User: The target is a DsrE family protein from Klebsiella pneumoniae, possibly a single domain of it, and the binder is an 81-residue minibinder.

Target sequence: MKLLIQVTCGTENPTKSALAFLLARTAVEEGNTVTLFLAGDGVTLIRDQTIESVVGLGTGKLKEHLDVLLKAGVKIYLST

Starting binder: MKPIKDMTPEEKAEFKRRFLENARANPENGIAFGPPDPDAPPPPSPEARAYAEDGKTLFIDVDRLTPEAAEIALEFIKSLR

Structure prediction before any mutation:
């Protein structure tokens, strides 16, 4: 299946921010085509100083999810 | 809800059908599927709309999800394998 996942919140909502990456990671691990679209404050989530700090309640560590996404070649787009 | 790993094949098929039917009928709830419904609100960005217009893309707006909808979406994704 083809999925497009969008998030517009940033580090102020770590549970939802990490959830976006968890959904994308779960989808690519299940063999789907995935695009992650970061908009609004979500464009800040991939900064080097940020990726280590985002941990969601029940949604895991953004850094762990991001590492899987990058290894799998998932397209991550930033809106302007 | 029952985890997808505990569902029979028939229960999985029904869950997947209902999930996509709901996404098609209620795109305003943050999960949309299928060709754009002319009566539905457009996706929040032109980029999201361009990806959704192929009629084969599941769109998820994480910011609109309730915790319950997020759990259901995660189980749906697990069911795709």
């Amino acid at each position: 299946m083809k999925l497009l996942i969008q998030v517009t919140c940033g580090t102020e909502n770590p549970t939802k921010s990490a959830l976006a990456f968890l959904l994308a990671r779960t989808a690519v691990e299940e063999g789907n085509t995935v695009t992650l679209f970061l908009a609004g404050d979500g464009v800040t989530l991939i900064r080097d100083q940020t990726i280590e700090s985002v941990v969601g309640l029940g949604t895991g560590k953004l850094k762990e999810h991001l590492d899987v996404l990058l290894k799998a070649g998932v397209k991550i787009y930033l809106s302007t | 809800m029952k985890p997808i790993k505990d569902m029979t094949p028939e229960e999985k098929a029904e869950f997947k059908r209902r999930f996509l039917e709901n996404a098609r009928a209620n795109p305003e709830n943050g999960i949309a599927f299928g060709p754009p419904d002319p009566d539905a609100p457009p996706p929040p960005s032109p980029e999201a709309r361009a990806y959704a217009e192929d009629g084969k893309t599941l769109f998820i707006d994480v910011d609109r999800l309730t915790p319950e909808a997020a759990e259901i979406a995660l189980e749906f994704i697990k069911s795709l394998r």

Where does the binder sit?

Model: Its second strand pairs with the target's first, from Lys2 to Gln6. Its third helix lies against the target helix carrying Leu23, Thr26 and Ala27, and its second helix reaches target Phe37. Every structure here, and every gain, loss or tie in binding, is a computed estimate rather than a measurement.

User: The first variant has two binder mutations, D39N and E47S. Loop residue Asp39 has no steady contact, and Glu47, in the second helix, rests against target Phe37. What happens to affinity?

Model: Predicted affinity rises, and this becomes the baseline. Asn39 stays off the target and Ser47 only grazes target Gln6, so contacts don't explain the gain.

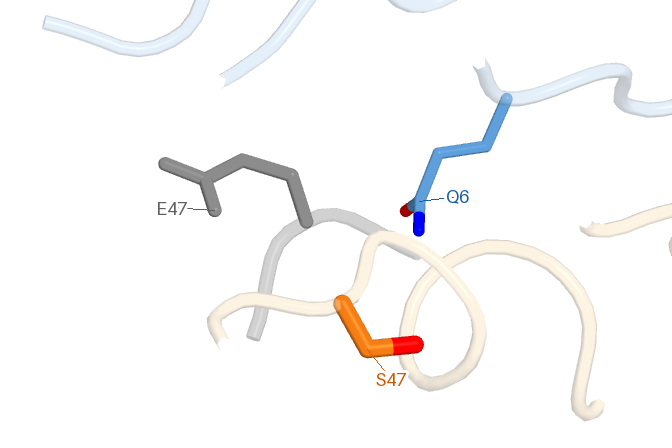
E47S near target Gln6, with the old binder laid onto the new pose; close-ups show old side chains gray, new ones orange and target residues blue. Each close-up shows one of several predicted models, with close polar atoms joined by dashes; the text counts only contacts that most of the models share.

User: Next come A52I, T57S, L74M and L80A. The old residues touch, respectively, target Leu4; Lys2 and Leu3; Leu23 and Thr26; and Met1 and Asn32. Would this variant lose grip?

Model: No, its predicted grip stays about the same, and the baseline stands. Met74, in the third helix, adds target Leu22, while Ile52 loses contact and Ser57 and Ala80 touch less. Gains and losses may cancel.

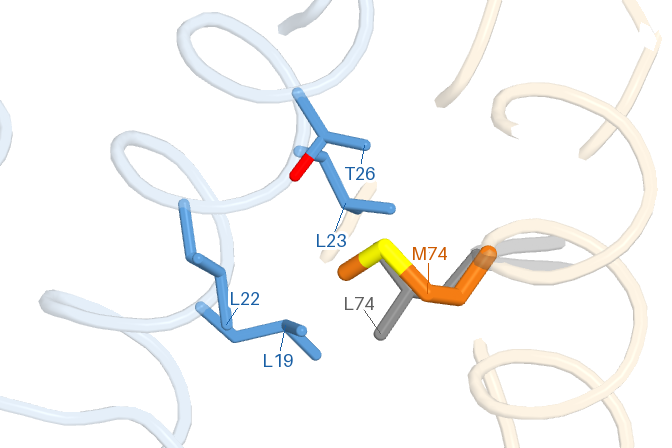
L74M beside target Leu19, Leu22, Leu23 and Thr26.

User: Val62, just past the second strand, nestles among target Gln6, Val7, Lys16, Leu19 and Ala20, while Leu80 touches target Met1 and Asn32. Is V62E with L80V stronger, weaker or unchanged?

Model: A weaker binder, by prediction. Glu62 keeps its backbone bond to target Gln6 but loses Val7 and Leu19, and Val80 retains only Met1. A charged group probably suits the largely nonpolar pocket around position 62 poorly.

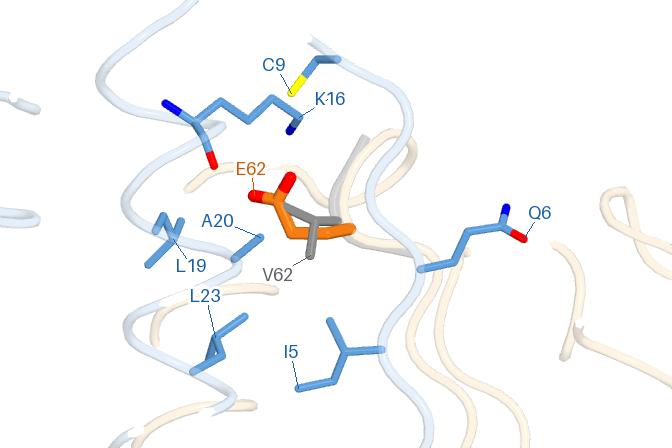
V62E among target Gln6, Lys16, Leu19 and Ala20.

User: Is D61S with V62I deleterious? Strand residue Asp61 only brushes target Gln6, and Val62 occupies that pocket.

Model: Yes, it is predicted to be deleterious. Ser61 still brushes target Gln6, while Ile62 gains Ile5 but loses Val7 and Leu19. Even one extra carbon may crowd the pocket, though D61S could contribute.

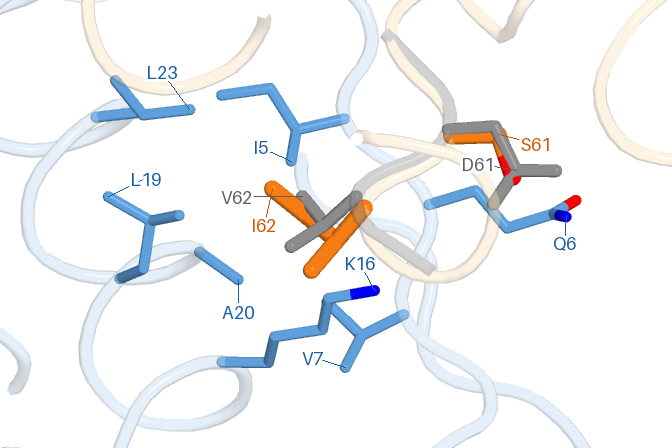
V62I and D61S near target Ile5, Gln6, Lys16 and Ala20.

User: Strand residue Phe59 covers target Leu4 and Gln6, and Ala70, in the third helix, touches target Leu19. Does F59M with A70Y lose affinity?

Model: Yes, modelled affinity is lost. Tyr70 keeps target Leu19 and adds Thr59, but Met59 holds only Leu4. A flexible chain may cover the target strand less well than a flat ring.

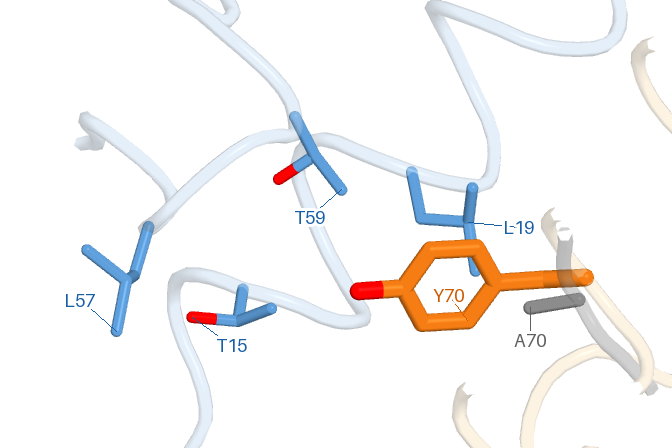
A70Y beside target Thr15, Leu19, Leu57 and Thr59.

User: Leu20, in the first helix, touches target Met1, and Pro46, in the second, skims target Gln6. After L20M and P46T, does the binder hold on more or less avidly?

Model: Apparently neither; computed binding looks unchanged, so the baseline stays. Met20 preserves a nonpolar contact with target Met1, and Thr46 merely skims Gln6, Phe37 and Ala39. Both positions seem to tolerate these swaps.

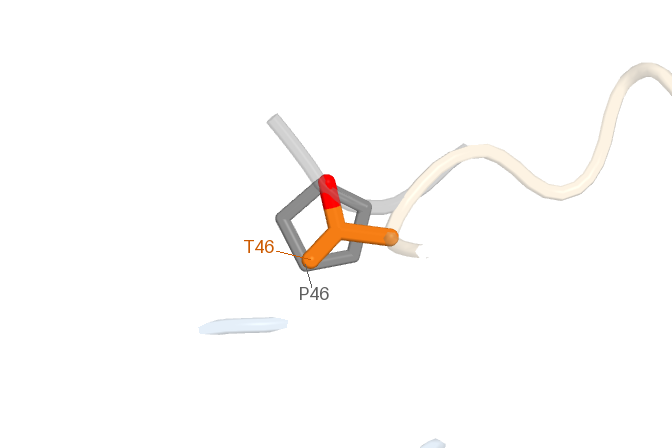
P46T, with no target residue close enough to be drawn.

User: Leu58 pairs its backbone with target Lys2 and Leu4 and lays its side chain against Met1 and Leu3. Val62 sits in its pocket. What do L58Y and V62Y do to affinity?

Model: Predicted affinity falls sharply. No reliable binding arrangement emerges, so new contacts can't be read. Bulky rings at both ends of the strand plausibly obstruct its pairing.

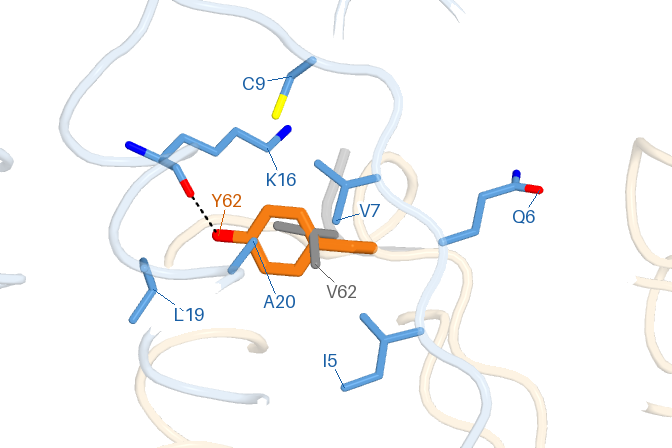
V62Y with target Gln6, Val7, Lys16, Leu19 and Ala20.

User: Would V62F with L80N lose grip? These again replace the pocket valine and the leucine against target Met1 and Asn32.

Model: Yes, its modelled grip loosens greatly. Phe62 still reaches target Lys16, Leu19 and Ala20 but loses Val7, as does binder Asp63. Asn80 makes no lasting contact. The ring is probably too large, and losing the leucine may add to the cost.

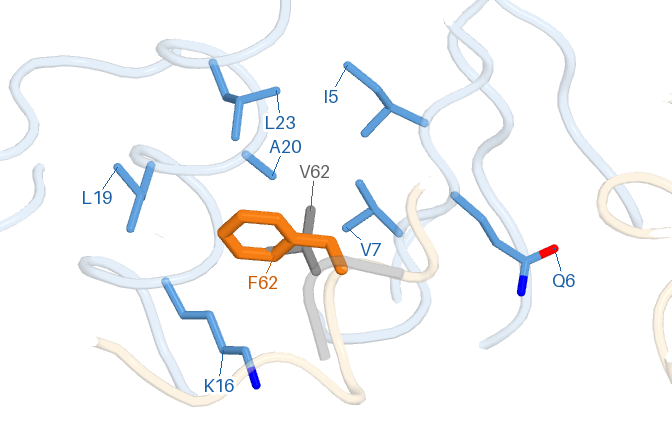
V62F among target Val7, Lys16, Leu19 and Ala20.

User: Both F59M and D61N lie in the pairing strand, where Phe59 covers target Leu4 and Gln6 and Asp61 brushes Gln6. Stronger, weaker or no change?

Model: Weaker, in the prediction. Met59 again touches only target Leu4, and Asn61 behaves much like the aspartate. A second decline with F59M casts suspicion on it, without isolating it.

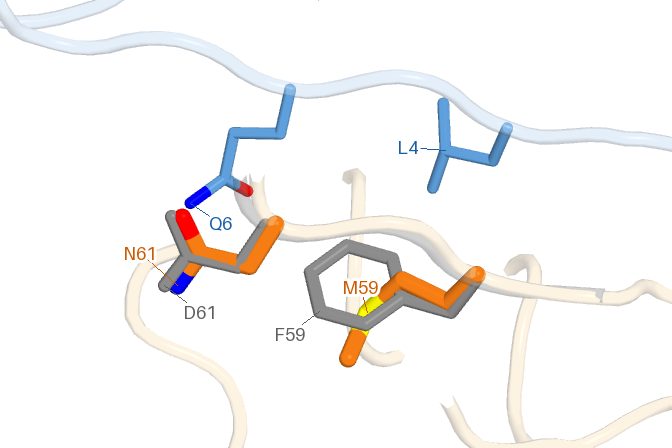
F59M and D61N beside target Leu4 and Gln6.

User: Take D54E, R64P, I77L and L80I. In the loops, Asp54 forms a salt bridge with target Lys2, Arg64 grazes Lys16, and Leu80 touches Met1 and Asn32. Ile77, in the third helix, meets target Leu3, Leu23, Thr26 and Ala27. Is the set deleterious?

Model: Yes, the computed effect is deleterious. Glu54 loses the salt bridge and Leu77 loses target Thr26, while Pro64 and Ile80 keep the old contacts. Binder Val62 and Asp63 also slip off target Val7. Keeping charge or size evidently needn't preserve fit.

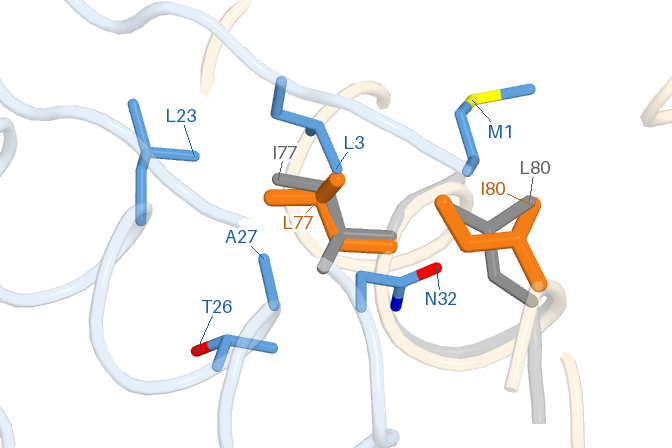
I77L and L80I near target Met1, Leu3, Leu23, Thr26, Ala27 and Asn32.

User: Now K5E and T57Y join F59M and D61N. Lys5 is off the interface, Thr57 touches target Lys2 and Leu3, and Phe59 and Asp61 lie by Leu4 and Gln6 as before. Does this lose affinity?

Model: Yes, predicted affinity drops. Tyr57 trades target Leu3 for Leu4, Met59 hardly reaches Leu4, and Glu5 and Asn61 add nothing. Binder Ile60 also loses target Ile5, suggesting a less snug strand.

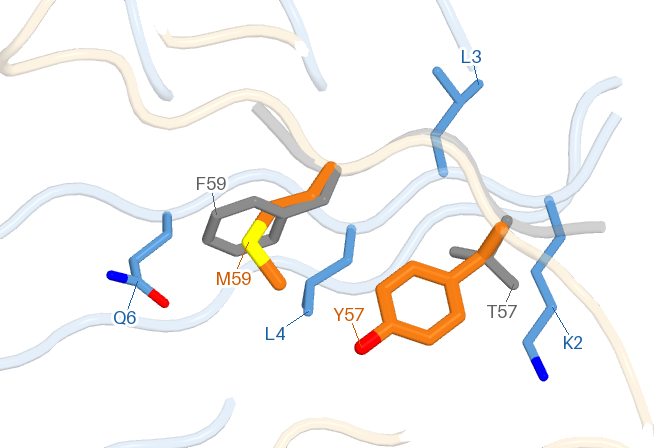
T57Y and F59M along target Lys2, Leu3, Leu4 and Gln6.

User: Ala48, in the second helix, touches target Phe37 and hydrogen-bonds through its backbone to Gln6. Leu58 lies against target Met1 and Leu3. After A48S and L58E, is binding more or less avid?

Model: Far less avid, the prediction suggests, with no trustworthy placement of the binder. Burying a carboxylate against nonpolar side chains is a likely cause, though Ser48 may share the blame.

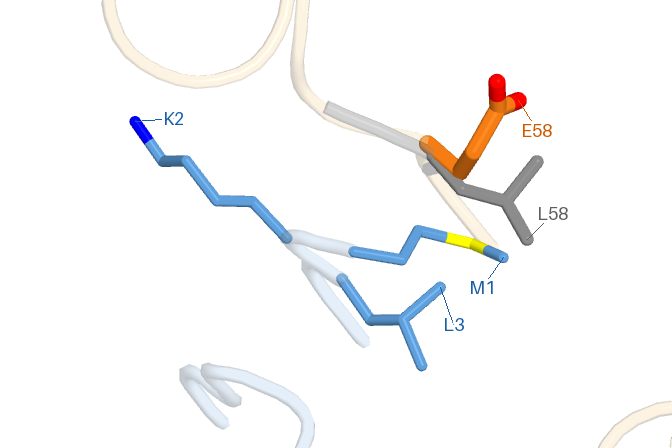
L58E beside target Met1, Lys2 and Leu3.

User: What happens to affinity with L58R and F59V? Together, the old residues cover target Met1, Leu3, Leu4 and Gln6.

Model: Computed affinity falls steeply, and the binding arrangement is again uncertain. Tyrosine, glutamate and arginine at position 58 all accompany large losses, hinting that it needs a purely nonpolar side chain.

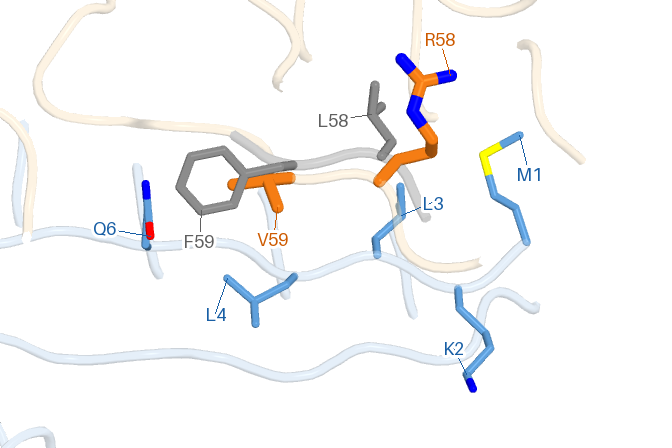
L58R and F59V along the target strand from Met1 to Gln6.

User: Would D54N with L74T lose grip? Asp54 pairs with the charge of target Lys2, and Leu74 leans on target Leu23 and Thr26.

Model: Yes, the grip is expected to loosen. Neutral Asn54 leaves target Lys2, and Thr74 scarcely reaches Leu23. Threonine is probably too short and polar to span the gap between the helices, which methionine manages.

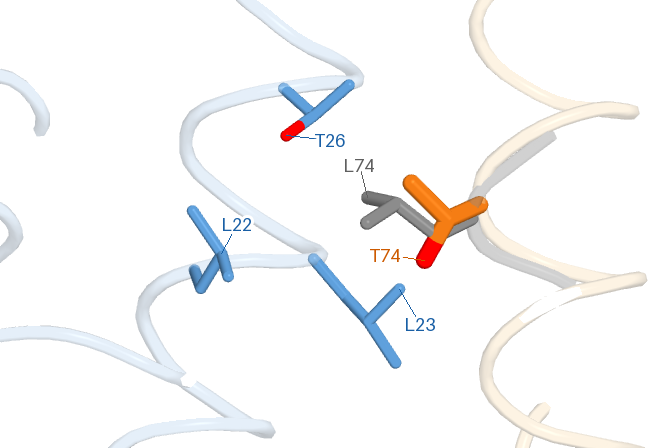
L74T facing target Leu22, Leu23 and Thr26.

User: Consider D54Y, T57Q, F59S and D63V. The first three replace contacts with target Lys2, Leu3, Leu4 and Gln6. Loop residue Asp63 hydrogen-bonds to target Thr8, Cys9 and Lys16. Stronger, weaker or unchanged?

Model: A much weaker binder, as modelled, and its position shifts. Tyr54, Gln57 and Ser59 lose steady contact, and Val63 just grazes target Lys16. Valine's side chain cannot accept hydrogen bonds, but too much changes to blame it alone.

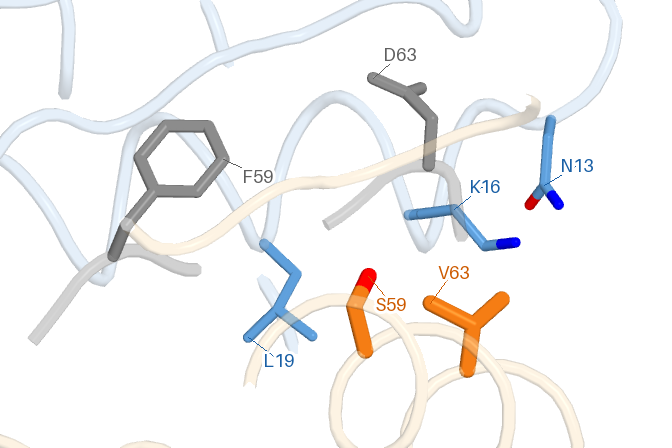
D63V and F59S with target Asn13, Lys16 and Leu19, the old binder laid onto the new pose.

User: Is the combination of F33Y, P44V, S47E and D54P deleterious? Phe33, in the first strand, touches target Met1, and loop residue Pro44 has no steady contact. Ser47 grazes target Gln6, and Asp54 has its salt bridge to Lys2.

Model: No, it is predicted to be advantageous and becomes the baseline. Tyr33 keeps target Met1, Val44 reaches Leu4 and Gln6, and the Pro54 backbone hydrogen-bonds to Lys2. The restored Glu47 rests against target Phe37 and hydrogen-bonds to Ser79 and Thr80. Those bonds, absent from the starting design, may help, so glutamate's value probably depends on its surroundings.

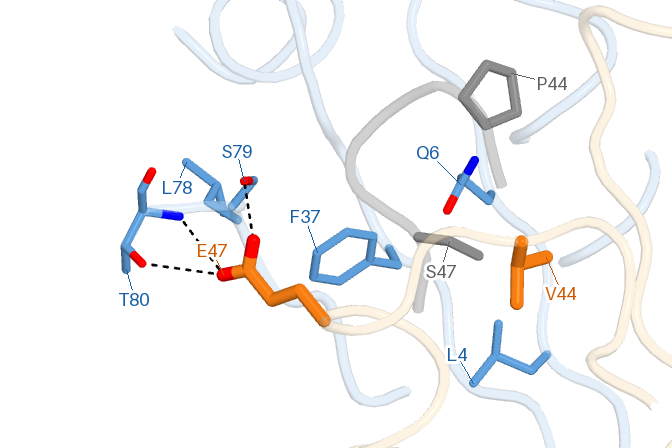
S47E and P44V near target Leu4, Gln6, Phe37, Ser79 and Thr80, the old binder laid onto the new pose.

User: On this baseline, Ala48 touches target Phe37, and Ala73, in the third helix, brushes target Leu23. Does A48Y with A73V lose affinity?

Model: Yes, a great deal of predicted affinity is lost. Val73 meets target Leu23 more fully, but Tyr48 trades Phe37 for Leu4, and binder Val44 loses its contacts. The ring likely crowds a space suited to alanine.

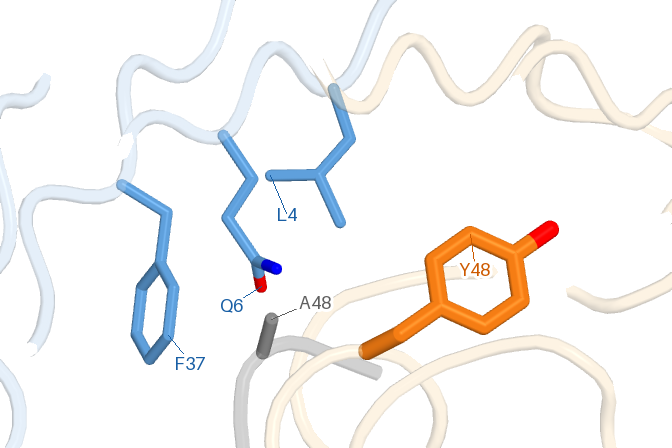
A48Y among target Leu4, Gln6 and Phe37.

User: Loop residue Glu53 skims target Lys2, and Ile77 meets target Leu3, Leu23, Thr26 and Ala27. After E53V and I77V, is binding more or less avid?

Model: Less avid, by the computed estimate. Val53 still skims target Lys2, but Val77 loses Leu3 and Leu23, and binder Ser45 stops bonding to Gln6. The shorter side chain at 77 probably leaves a nonpolar hollow underfilled.

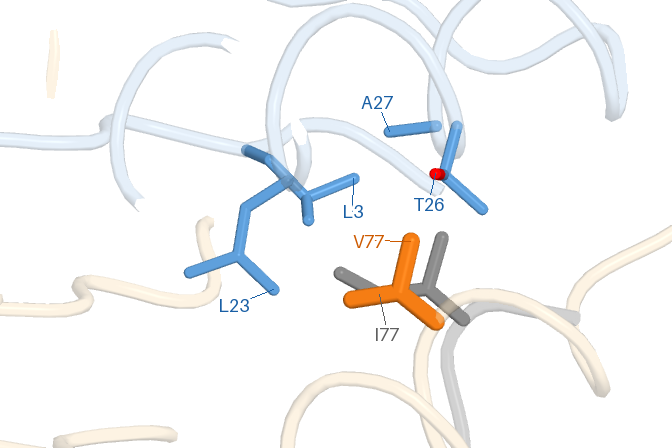
I77V beside target Leu3, Leu23, Thr26 and Ala27.

User: Ile4 and Pro36 lie in binder loops, neither in steady contact with the target. What happens to affinity with I4V and P36L?

Model: Predicted affinity rises, making this the baseline. Neither new residue engages the target, so contacts offer no explanation.

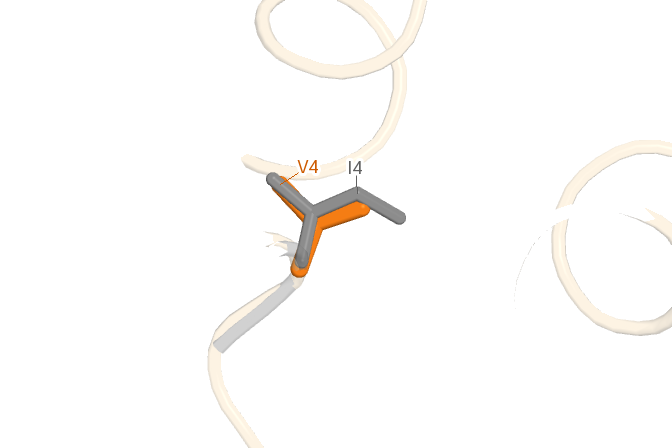
I4V, with no target residue near enough to be drawn.

User: Which design is best overall?

Model: That last variant, which is predicted to bind far better than the start, with a confidently modelled interface. It carries I4V, F33Y, P36L, D39N, P44V and D54P, with position 47 back to glutamate.

Final binder: MKPVKDMTPEEKAEFKRRFLENARANPENGIAYGPLDPNAPPPVSPEARAYAEPGKTLFIDVDRLTPEAAEIALEFIKSLR

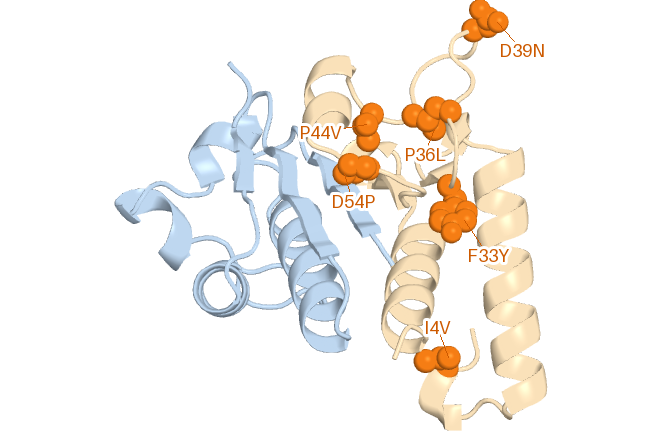
The final complex, with the target pale blue, the binder pale orange and side chains that differ from the start as orange spheres.

User: So what does this target want from a binder?

Model: Mutations always come in groups here, so single-position preferences are inferences. The predictions favor a binder strand whose backbone pairs with target Lys2, Leu4 and Gln6. Along it, they favor nonpolar Leu58 against target Met1 and Leu3, aromatic Phe59 over Leu4, compact Val62 in the pocket by Val7, Leu19 and Ala20, and Asp63 hydrogen-bonding to Thr8 and Cys9.

On one flank, they favor a long nonpolar side chain at binder position 74 and isoleucine at 77, against target Leu23 and Thr26. On the other, they favor small Ala48 by target Phe37, with Val44 near Gln6 and Glu47 placed to reach Ser79 and Thr80. The salt bridge to target Lys2 appears dispensable.

They disfavor charge or tyrosine at binder position 58, anything larger than valine at 62, a large ring at 48, losing the ring at 59, and shorter side chains at 74 or 77.